# Side-chain changes in a nanobody against a cupin

The target is a cupin from Devosiaceae, possibly one domain of it: MQVNVFISPPEHNGSPTQVLVLPAGPEASIPKHLQHIDWRYFATTVAGDSVIGADKGEVEVALASQGYLVT

The starting nanobody, numbered sequentially along its chain: QVQLVESGGGLVQAGDSLRLSCAASGRTISTYTMGWFRQALGKEREFVAVIFPEDDFTYYTDSVKGRFTISRDNAKNTVYLQMNSLKPEDTAVYYCARQRGGPSPRAGNPEGDFYWGQGTQVTVSS

Backbone model:
């Protein structure tokens, strides 16, 4: 399963970096409640890529159930 | 168009430090996302570190956080990876990469997302 991966700086010093995973298709969009975040495109890759920080099963379940994953 | 040449690899012992350099030519790197990846024998290439342009924001894979630091010197057109507290599991060929960029944040890039260097071998013995 191919996915688009975005990375954002933390909002404040000490906050964790966030990773957003979307399906690689053109119909996938950043959810409205996340659109204010400074998402920086990293790569299109596979759901099990180590850059994501979640395992393949977790990614696939989240994309199937809600259309995105934030880690 | 861009040529990336890694150097600084070698054979070291666990606990040692090593600094990799990636000299870029053909294009400046100052406006591009740059990264390091590694490939151990028999495994797929994996993400290690990335540095974004403008504000030099950095991100690392979990296994190297706190030990590795990516940095950039735009005047020298060079990216570095400082590797401290090296472990045998860090043994790999390390590749410098420059992001090609995508047509949009949600679009796939059929030619891949990075230009790759030739790699430099890092071997960490116990």
């Amino acid at each position: 399963m191919q996915v688009n991966v975005f990375i954002s700086p933390p909002e404040h010093n000490g906050s964790p970096t966030q990773v957003l995973v979307l399906p690689a298709g053109p119909e996938a969009s950043i959810p409205k409640h996340l659109q204010h975040i400074d998402w920086r495109y990293f790569a299109t890759t596979v759901a099990g890529d180590s850059v994501i920080g979640a395992d393949k099963g977790e990614v696939e379940v989240a994309l199937a159930s809600q259309g995105y994953l934030v880690t | 168009q861009v040529q990336l040449v890694e150097s600084g690899g070698g054979l070291v012992q666990a606990g040692d430090s090593l600094r990799l350099s990636c000299a870029a030519s053909g294009r400046t790197i100052s406006t591009y996302t740059m990264g390091w990846f590694r490939q151990a024998l028999g495994k797929e290439r994996e993400f290690v570190a990335v540095i974004f342009p403008e504000d030099d924001f950095t991100y690392y894979t979990d296994s190297v956080k706190g030990r590795f630091t990516i940095s950039r010197d735009n005047a020298k057109n060079t990216v570095y990876l400082q590797m401290n507290s090296l472990k045998p599991e860090d043994t790999a060929v390390y590749y410098c990469a420059r992001q090609r960029g995508g047509p949009s944040p949600r679009a796939g890039n059929p030619e891949g997302d990075f230009y790759w260097g030739q790699g430099t071998q890092v071997t960490v013995s116990s």

All structures and outcomes here come from computer prediction, not from measurement.

## 1. Phe57 to Arg, Tyr59 to Ile

These CDR2 changes make predicted affinity far lower, so the starting nanobody remains the current lead. Its Phe57 lies against target residues Ile7 through Pro10, while Tyr59 touches target Ile7, Thr17 and Val19 and hydrogen-bonds to the Val51 backbone. The variant cannot be placed reliably, perhaps because this largely nonpolar surface loses both rings.

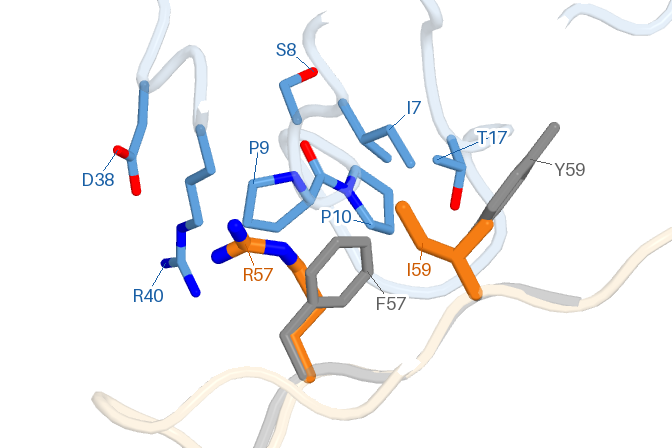
Phe57 to Arg and Tyr59 to Ile, overlaid on the earlier pose near target Ile7, Pro9 and Thr17, with old side chains gray, new ones orange and target residues blue. The close-ups each come from a single predicted structure, whose polar contacts are dashed; only those that persist from model to model count as bonds in the text.

## 2. Phe57 to Gln, Ala107 to Leu, Gly108 to Val

Predicted affinity falls sharply, and the changes are dropped. No dependable pose emerges. Binder Ala107 and Gly108, in CDR3, have no stable contacts to lose, so suspicion falls on polar Gln replacing the ring beside the target's prolines.

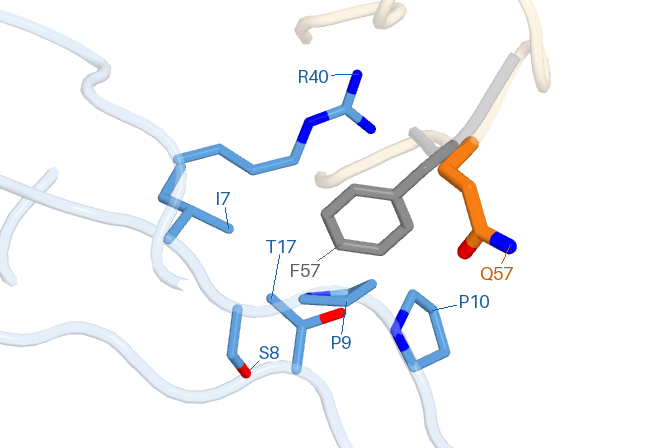
Phe57 to Gln near target Ile7, Ser8, Pro9 and Pro10.

## 3. Tyr59 to Val, Gly102 to Asp

Predicted binding is greatly reduced, with no trustworthy pose, and the current lead stands. Val lacks Tyr's reach and the hydroxyl for bonding to target Val51. Gly102 in CDR3 only grazes target Tyr41, but replacing it could also restrict the loop.

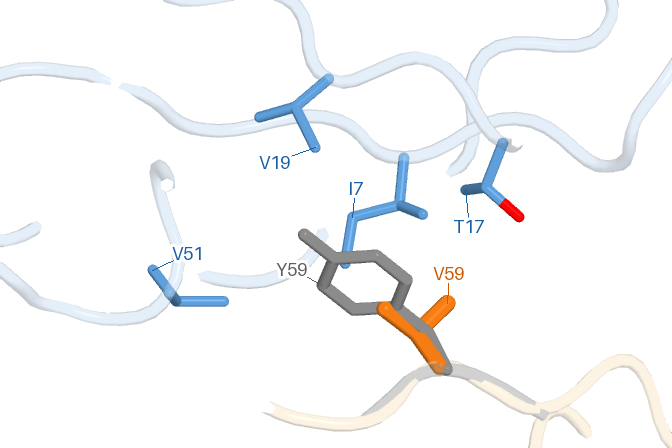
Tyr59 to Val, overlaid on the earlier pose near target Ile7, Thr17, Val19 and Val51.

## 4. Asp55 to Asn, Gln99 to Glu, Asp113 to Thr

This design has far lower predicted affinity and is set aside. In the current lead, CDR2's Asp55 forms a salt bridge with target Arg40, while CDR3's Gln99 and Asp113 hydrogen-bond along the target strand from Tyr41 to Thr44. Asn removes the charge and Glu removes an amide donor, but the variant's pose is too uncertain to show which change matters.

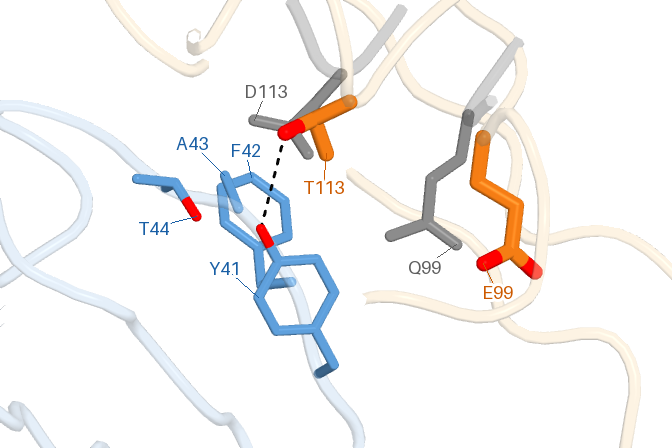
Asp113 to Thr and Gln99 to Glu beside target Tyr41 through Thr44.

## 5. Pro105 to Thr, Gly108 to Glu

Predicted binding is essentially unchanged, and neither CDR3 change is kept. Pro105 only brushes target Asn4 and Tyr41, and neither Gly108 nor the new residues make lasting contact. This stretch appears to contribute little in the starting design.

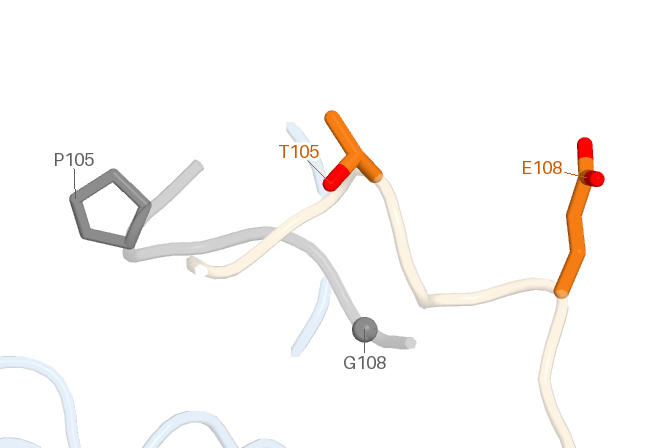
Pro105 to Thr and Gly108 to Glu, with the old binder overlaid on the new pose and no target residue close enough to draw.

## 6. Phe57 to Tyr, Arg106 to Gln, Asn109 to Gln

Predicted affinity drops steeply, leaving the current lead in place. The variant has no reliable pose. Since binder Arg106 and Asn109 lack stable target contacts, even an added hydroxyl at 57 may fit poorly against target Ile7 through Pro10, though effects on CDR3's shape remain possible.

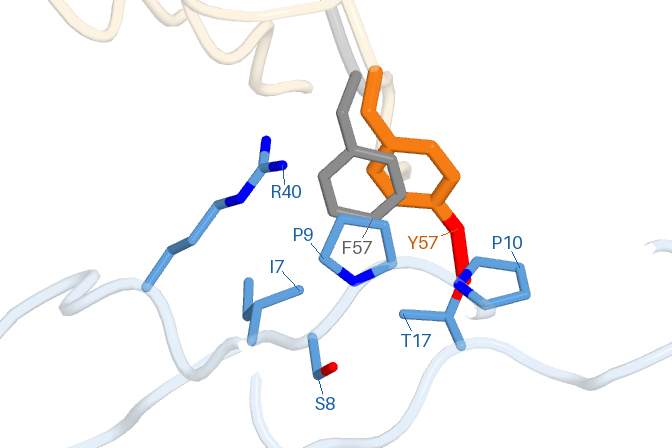
Phe57 to Tyr near target Ile7 through Pro10.

## 7. Pro103 to Asn, Asp113 to Ser, Phe114 to Tyr

Predicted affinity rises, and this CDR3 variant becomes the current lead. Asn103 bonds to the target's Tyr41 backbone, where Pro made no stable contact. Ser113 keeps Asp's hydrogen bonds to target Tyr41 and Thr44. Tyr114 trades Phe's nonpolar contact with target Phe42 for a bond to its backbone, and binder Gln99 settles against Tyr41. Fuller pairing with this strand's backbone plausibly explains the gain.

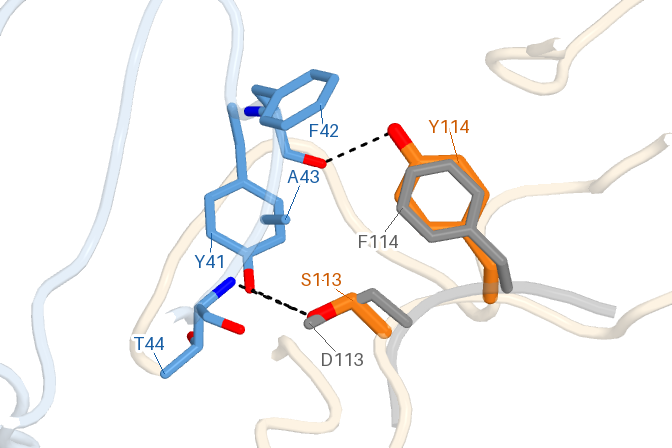
Asp113 to Ser and Phe114 to Tyr beside target Tyr41 through Thr44.

## 8. Phe52 to Thr, Ser104 to Leu

Predicted binding is much reduced, so both changes are discarded. Phe52 in CDR2 rests against target Ile7 and Arg40, whereas Ser104 in CDR3 just skims target Tyr41. The new pose is unresolved, but small Thr probably cannot fill the ring's space.

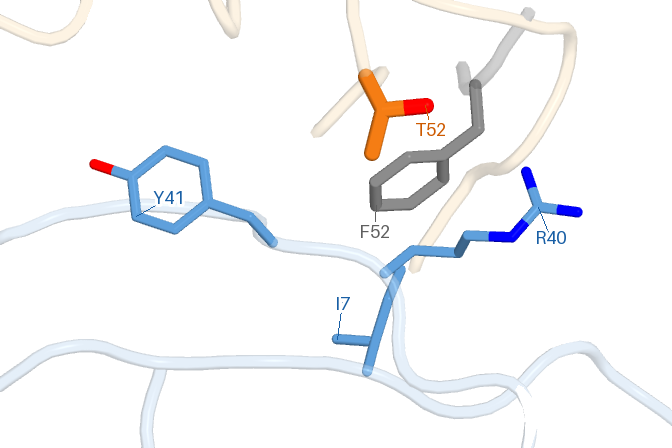
Phe52 to Thr near target Ile7, Arg40 and Tyr41.

## 9. Pro110 to Ile, Ser113 to Gly

The current lead stays, as predicted affinity is far lower. Pro110 in CDR3 lightly touches target Thr44; Ile instead meets target Asn4, Phe6 and Tyr41, while binder Pro105 loses Asn4. Gly113 gives up Ser's bonds to Tyr41 and Thr44. The new nonpolar contacts seem a poor exchange for those anchors.

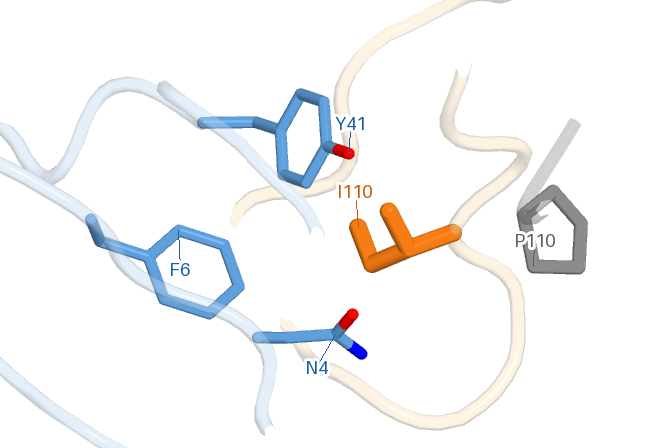
Pro110 to Ile near target Asn4, Phe6 and Tyr41, with the old binder overlaid on the new pose.

## 10. Phe52 to Glu, Pro53 to Asp, Asp55 to Asn

Predicted affinity falls heavily, and these CDR2 changes are dropped. The design loses the ring against target Ile7 and the charge that pairs with target Arg40, which Pro53 only grazes. Two new acids might seem suited to Arg40, yet no credible pose results, suggesting that nearby charge cannot replace fit.

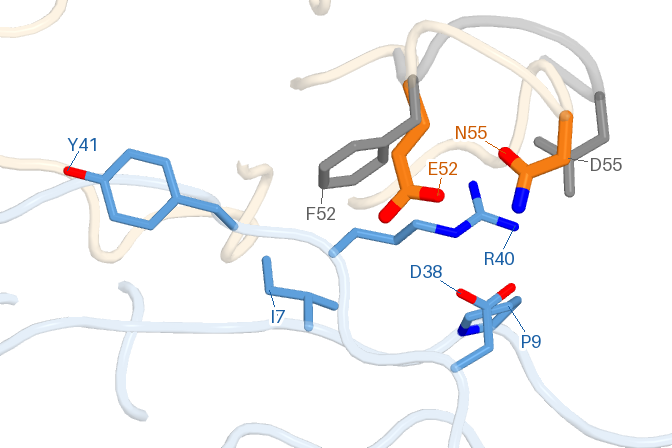
Phe52 to Glu and Asp55 to Asn, overlaid on the earlier pose near target Ile7 and Arg40.

## 11. Asn103 to Tyr, Ser113 to Glu

Predicted binding is reduced, and the current lead holds. Tyr103 bonds to target Asn4 and lies against Phe6 and Tyr41, but loses Asn's bond to the Tyr41 backbone. Glu113 keeps none of Ser's contacts, perhaps being too long for a site that accepts Asp. Binder Tyr59 gains contact with target Val51, evidently without compensating.

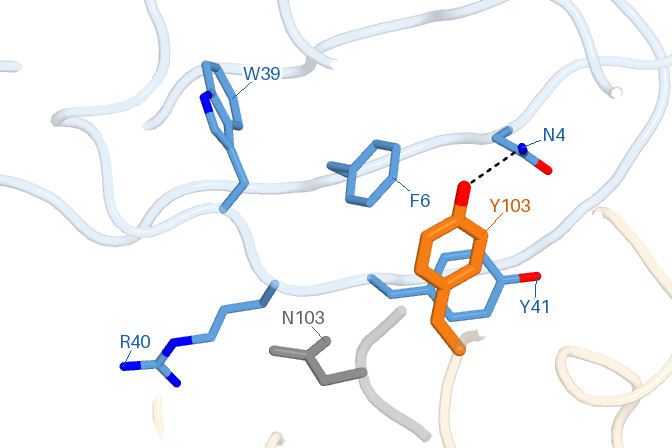
Asn103 to Tyr near target Asn4, Phe6 and Tyr41.

## 12. Pro53 to Thr, Pro110 to Arg

Predicted affinity is higher, making this the current lead. Thr53, like Pro, only skims target Arg40. Arg110 forms a backbone-to-backbone hydrogen bond with target Thr44, touches Thr45 and makes a salt bridge with Asp49. The binder's Ala107 and Gly108 backbones also gain bonds, to target Thr44 and Gln2 respectively. Replacing Pro110 supplies a backbone NH and may let CDR3 settle along the strand.

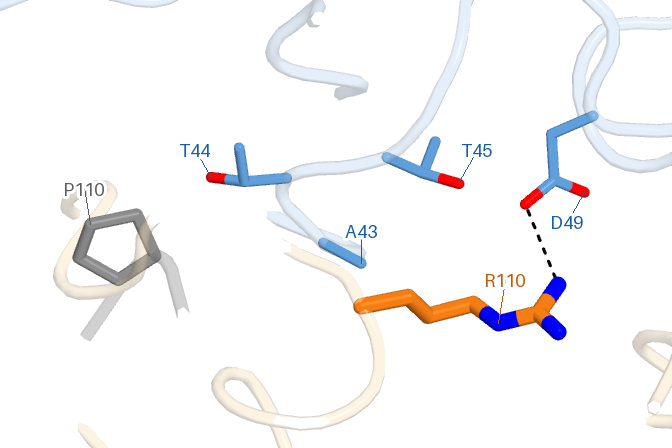
Pro110 to Arg near target Thr44, Thr45 and Asp49, with the old binder overlaid on the new pose.

## 13. Gly108 to Ala, Arg110 to Leu

Predicted binding is improved, and both changes pass into the current lead. Leu110 keeps the backbone bond to target Thr44 but loses the Thr45 contact and the Asp49 salt bridge, so that bridge appears dispensable. Ala108 loses Gly's bond to target Gln2, merely brushing it and Thr44. The contacts do not explain the gain.

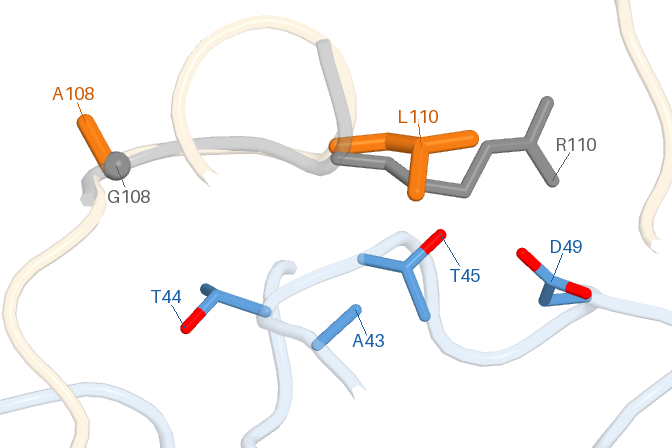
Arg110 to Leu and Gly108 to Ala, with target Ala43, Thr44, Thr45 and Asp49.

## 14. Ala107 to His, Ala108 to Leu, Asn109 to Leu

Predicted affinity falls, and this bulkier CDR3 is not kept. Leu109 sits more firmly against target Gln2 than Asn does, but His107 loses the Thr44 bond and Leu108 makes no lasting contact. Binder Asn103 also loses its bonds to the target's Trp39 and Tyr41 backbones, and Pro105 leaves target Asn4, suggesting that the loop shifts.

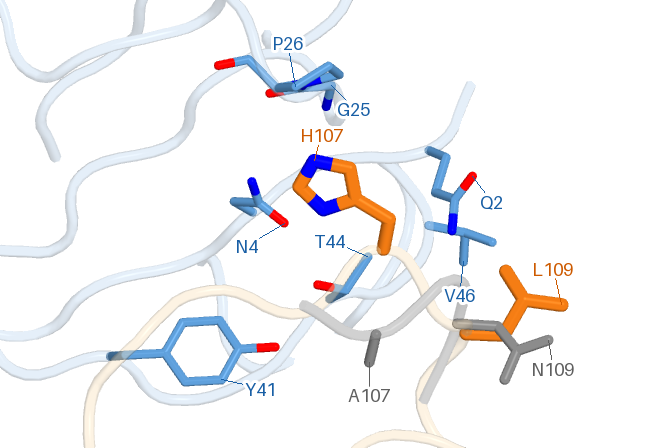
Asn109 to Leu and Ala107 to His near target Gln2, Asn4, Tyr41 and Thr44.

## 15. Gln99 to Asn, Leu110 to Gln

Predicted affinity is much lower, so the current lead is retained. Asn99, one carbon shorter than Gln, still bonds to the target's Phe42 backbone but no longer holds Tyr41. Gln110 loses the backbone bond to target Thr44, and binder Asn103 and Ala107 lose their bonds too. The CDR3 network seems to loosen as a unit.

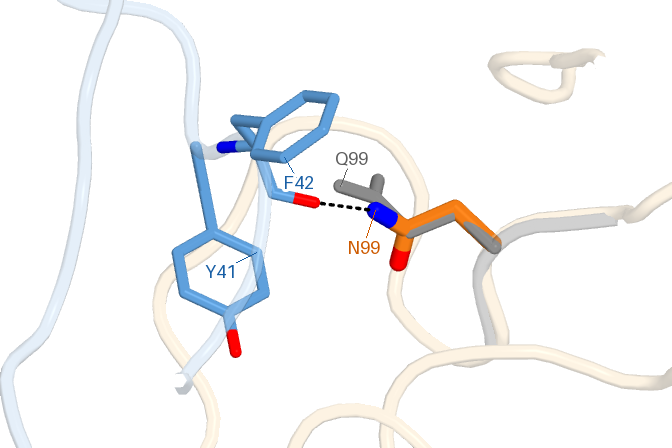
Gln99 to Asn beside target Tyr41 and Phe42.

## 16. Thr53 to Ile, Tyr114 to Leu

Predicted binding is strongly reduced, and neither change survives. Ile53 loses only a faint touch on target Arg40. Leu114, with neither ring nor hydroxyl, loses target Phe42, the likelier cause. Binder Phe52 picks up Phe42, but Ala107 and Leu110 both release target Thr44.

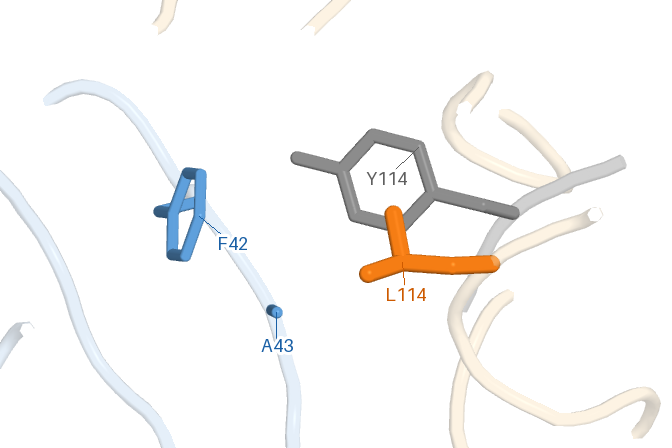
Tyr114 to Leu beside target Phe42 and Ala43.

## 17. Asp55 to Gly, Phe57 to Leu

Predicted affinity is lower, and the current lead stays. Gly55 abandons the salt bridge to target Arg40, and Leu57 reaches only Pro9 of the stretch Phe covers, although binder Tyr59 gains target Val51. This design keeps a defined pose, hinting that a nonpolar residue at 57 partly substitutes for Phe.

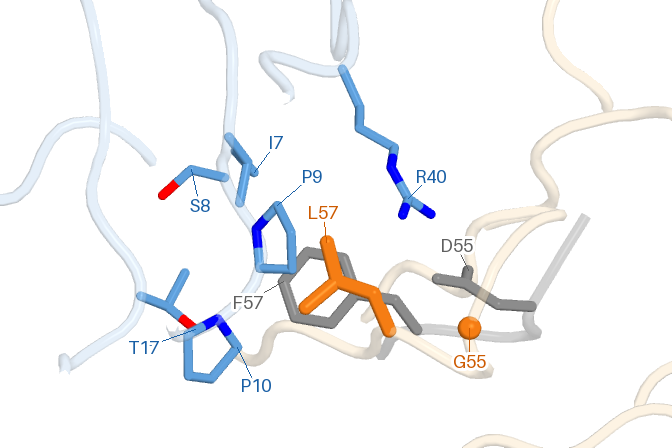
Phe57 to Leu and Asp55 to Gly near target Ile7 through Pro10 and Arg40.

## The final design and what the target favors

The best overall is design 13, with a confidently modelled interface and far higher predicted affinity than the start. It carries Thr53, Asn103, Ala108, Leu110, Ser113 and Tyr114: QVQLVESGGGLVQAGDSLRLSCAASGRTISTYTMGWFRQALGKEREFVAVIFTEDDFTYYTDSVKGRFTISRDNAKNTVYLQMNSLKPEDTAVYYCARQRGGNSPRAANLEGSYYWGQGTQVTVSS

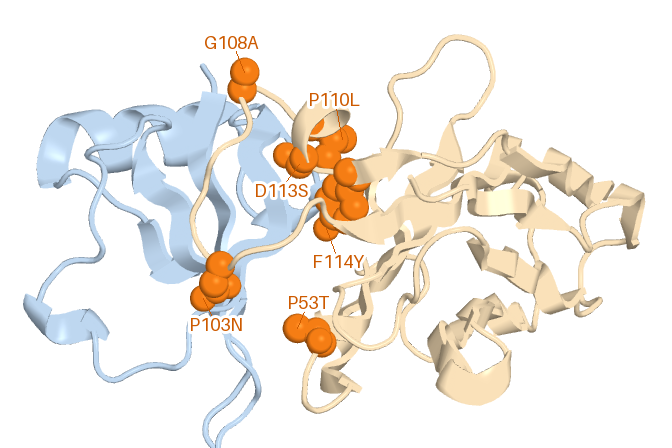
The final complex, with the target pale blue, the binder pale orange and changed side chains as orange spheres.

The predictions favor an aromatic CDR2, with Phe52, Phe57 and Tyr59 around target Ile7 and acidic Asp55 facing target Arg40. Binder Phe37, Phe47 and Val50, never varied, give nonpolar cover to target Phe42.

In CDR3, they favor hydrogen bonds to the target backbone from Trp39 to Thr44. These come from amides of suitable length (Gln99 and Asn103), a short polar residue (Ser113), a hydroxyl-bearing ring (Tyr114), and the backbones of Ala107 and Leu110. Binder Pro105 adds contact with target Asn4, Phe6 and Tyr41.

The predictions argue against replacing the CDR2 rings, neutralizing Asp55, crowding positions 107 to 109 with bulky residues, or trading bonds to the target strand for extra nonpolar contact. Because every design combines changes, each single-residue preference remains an inference.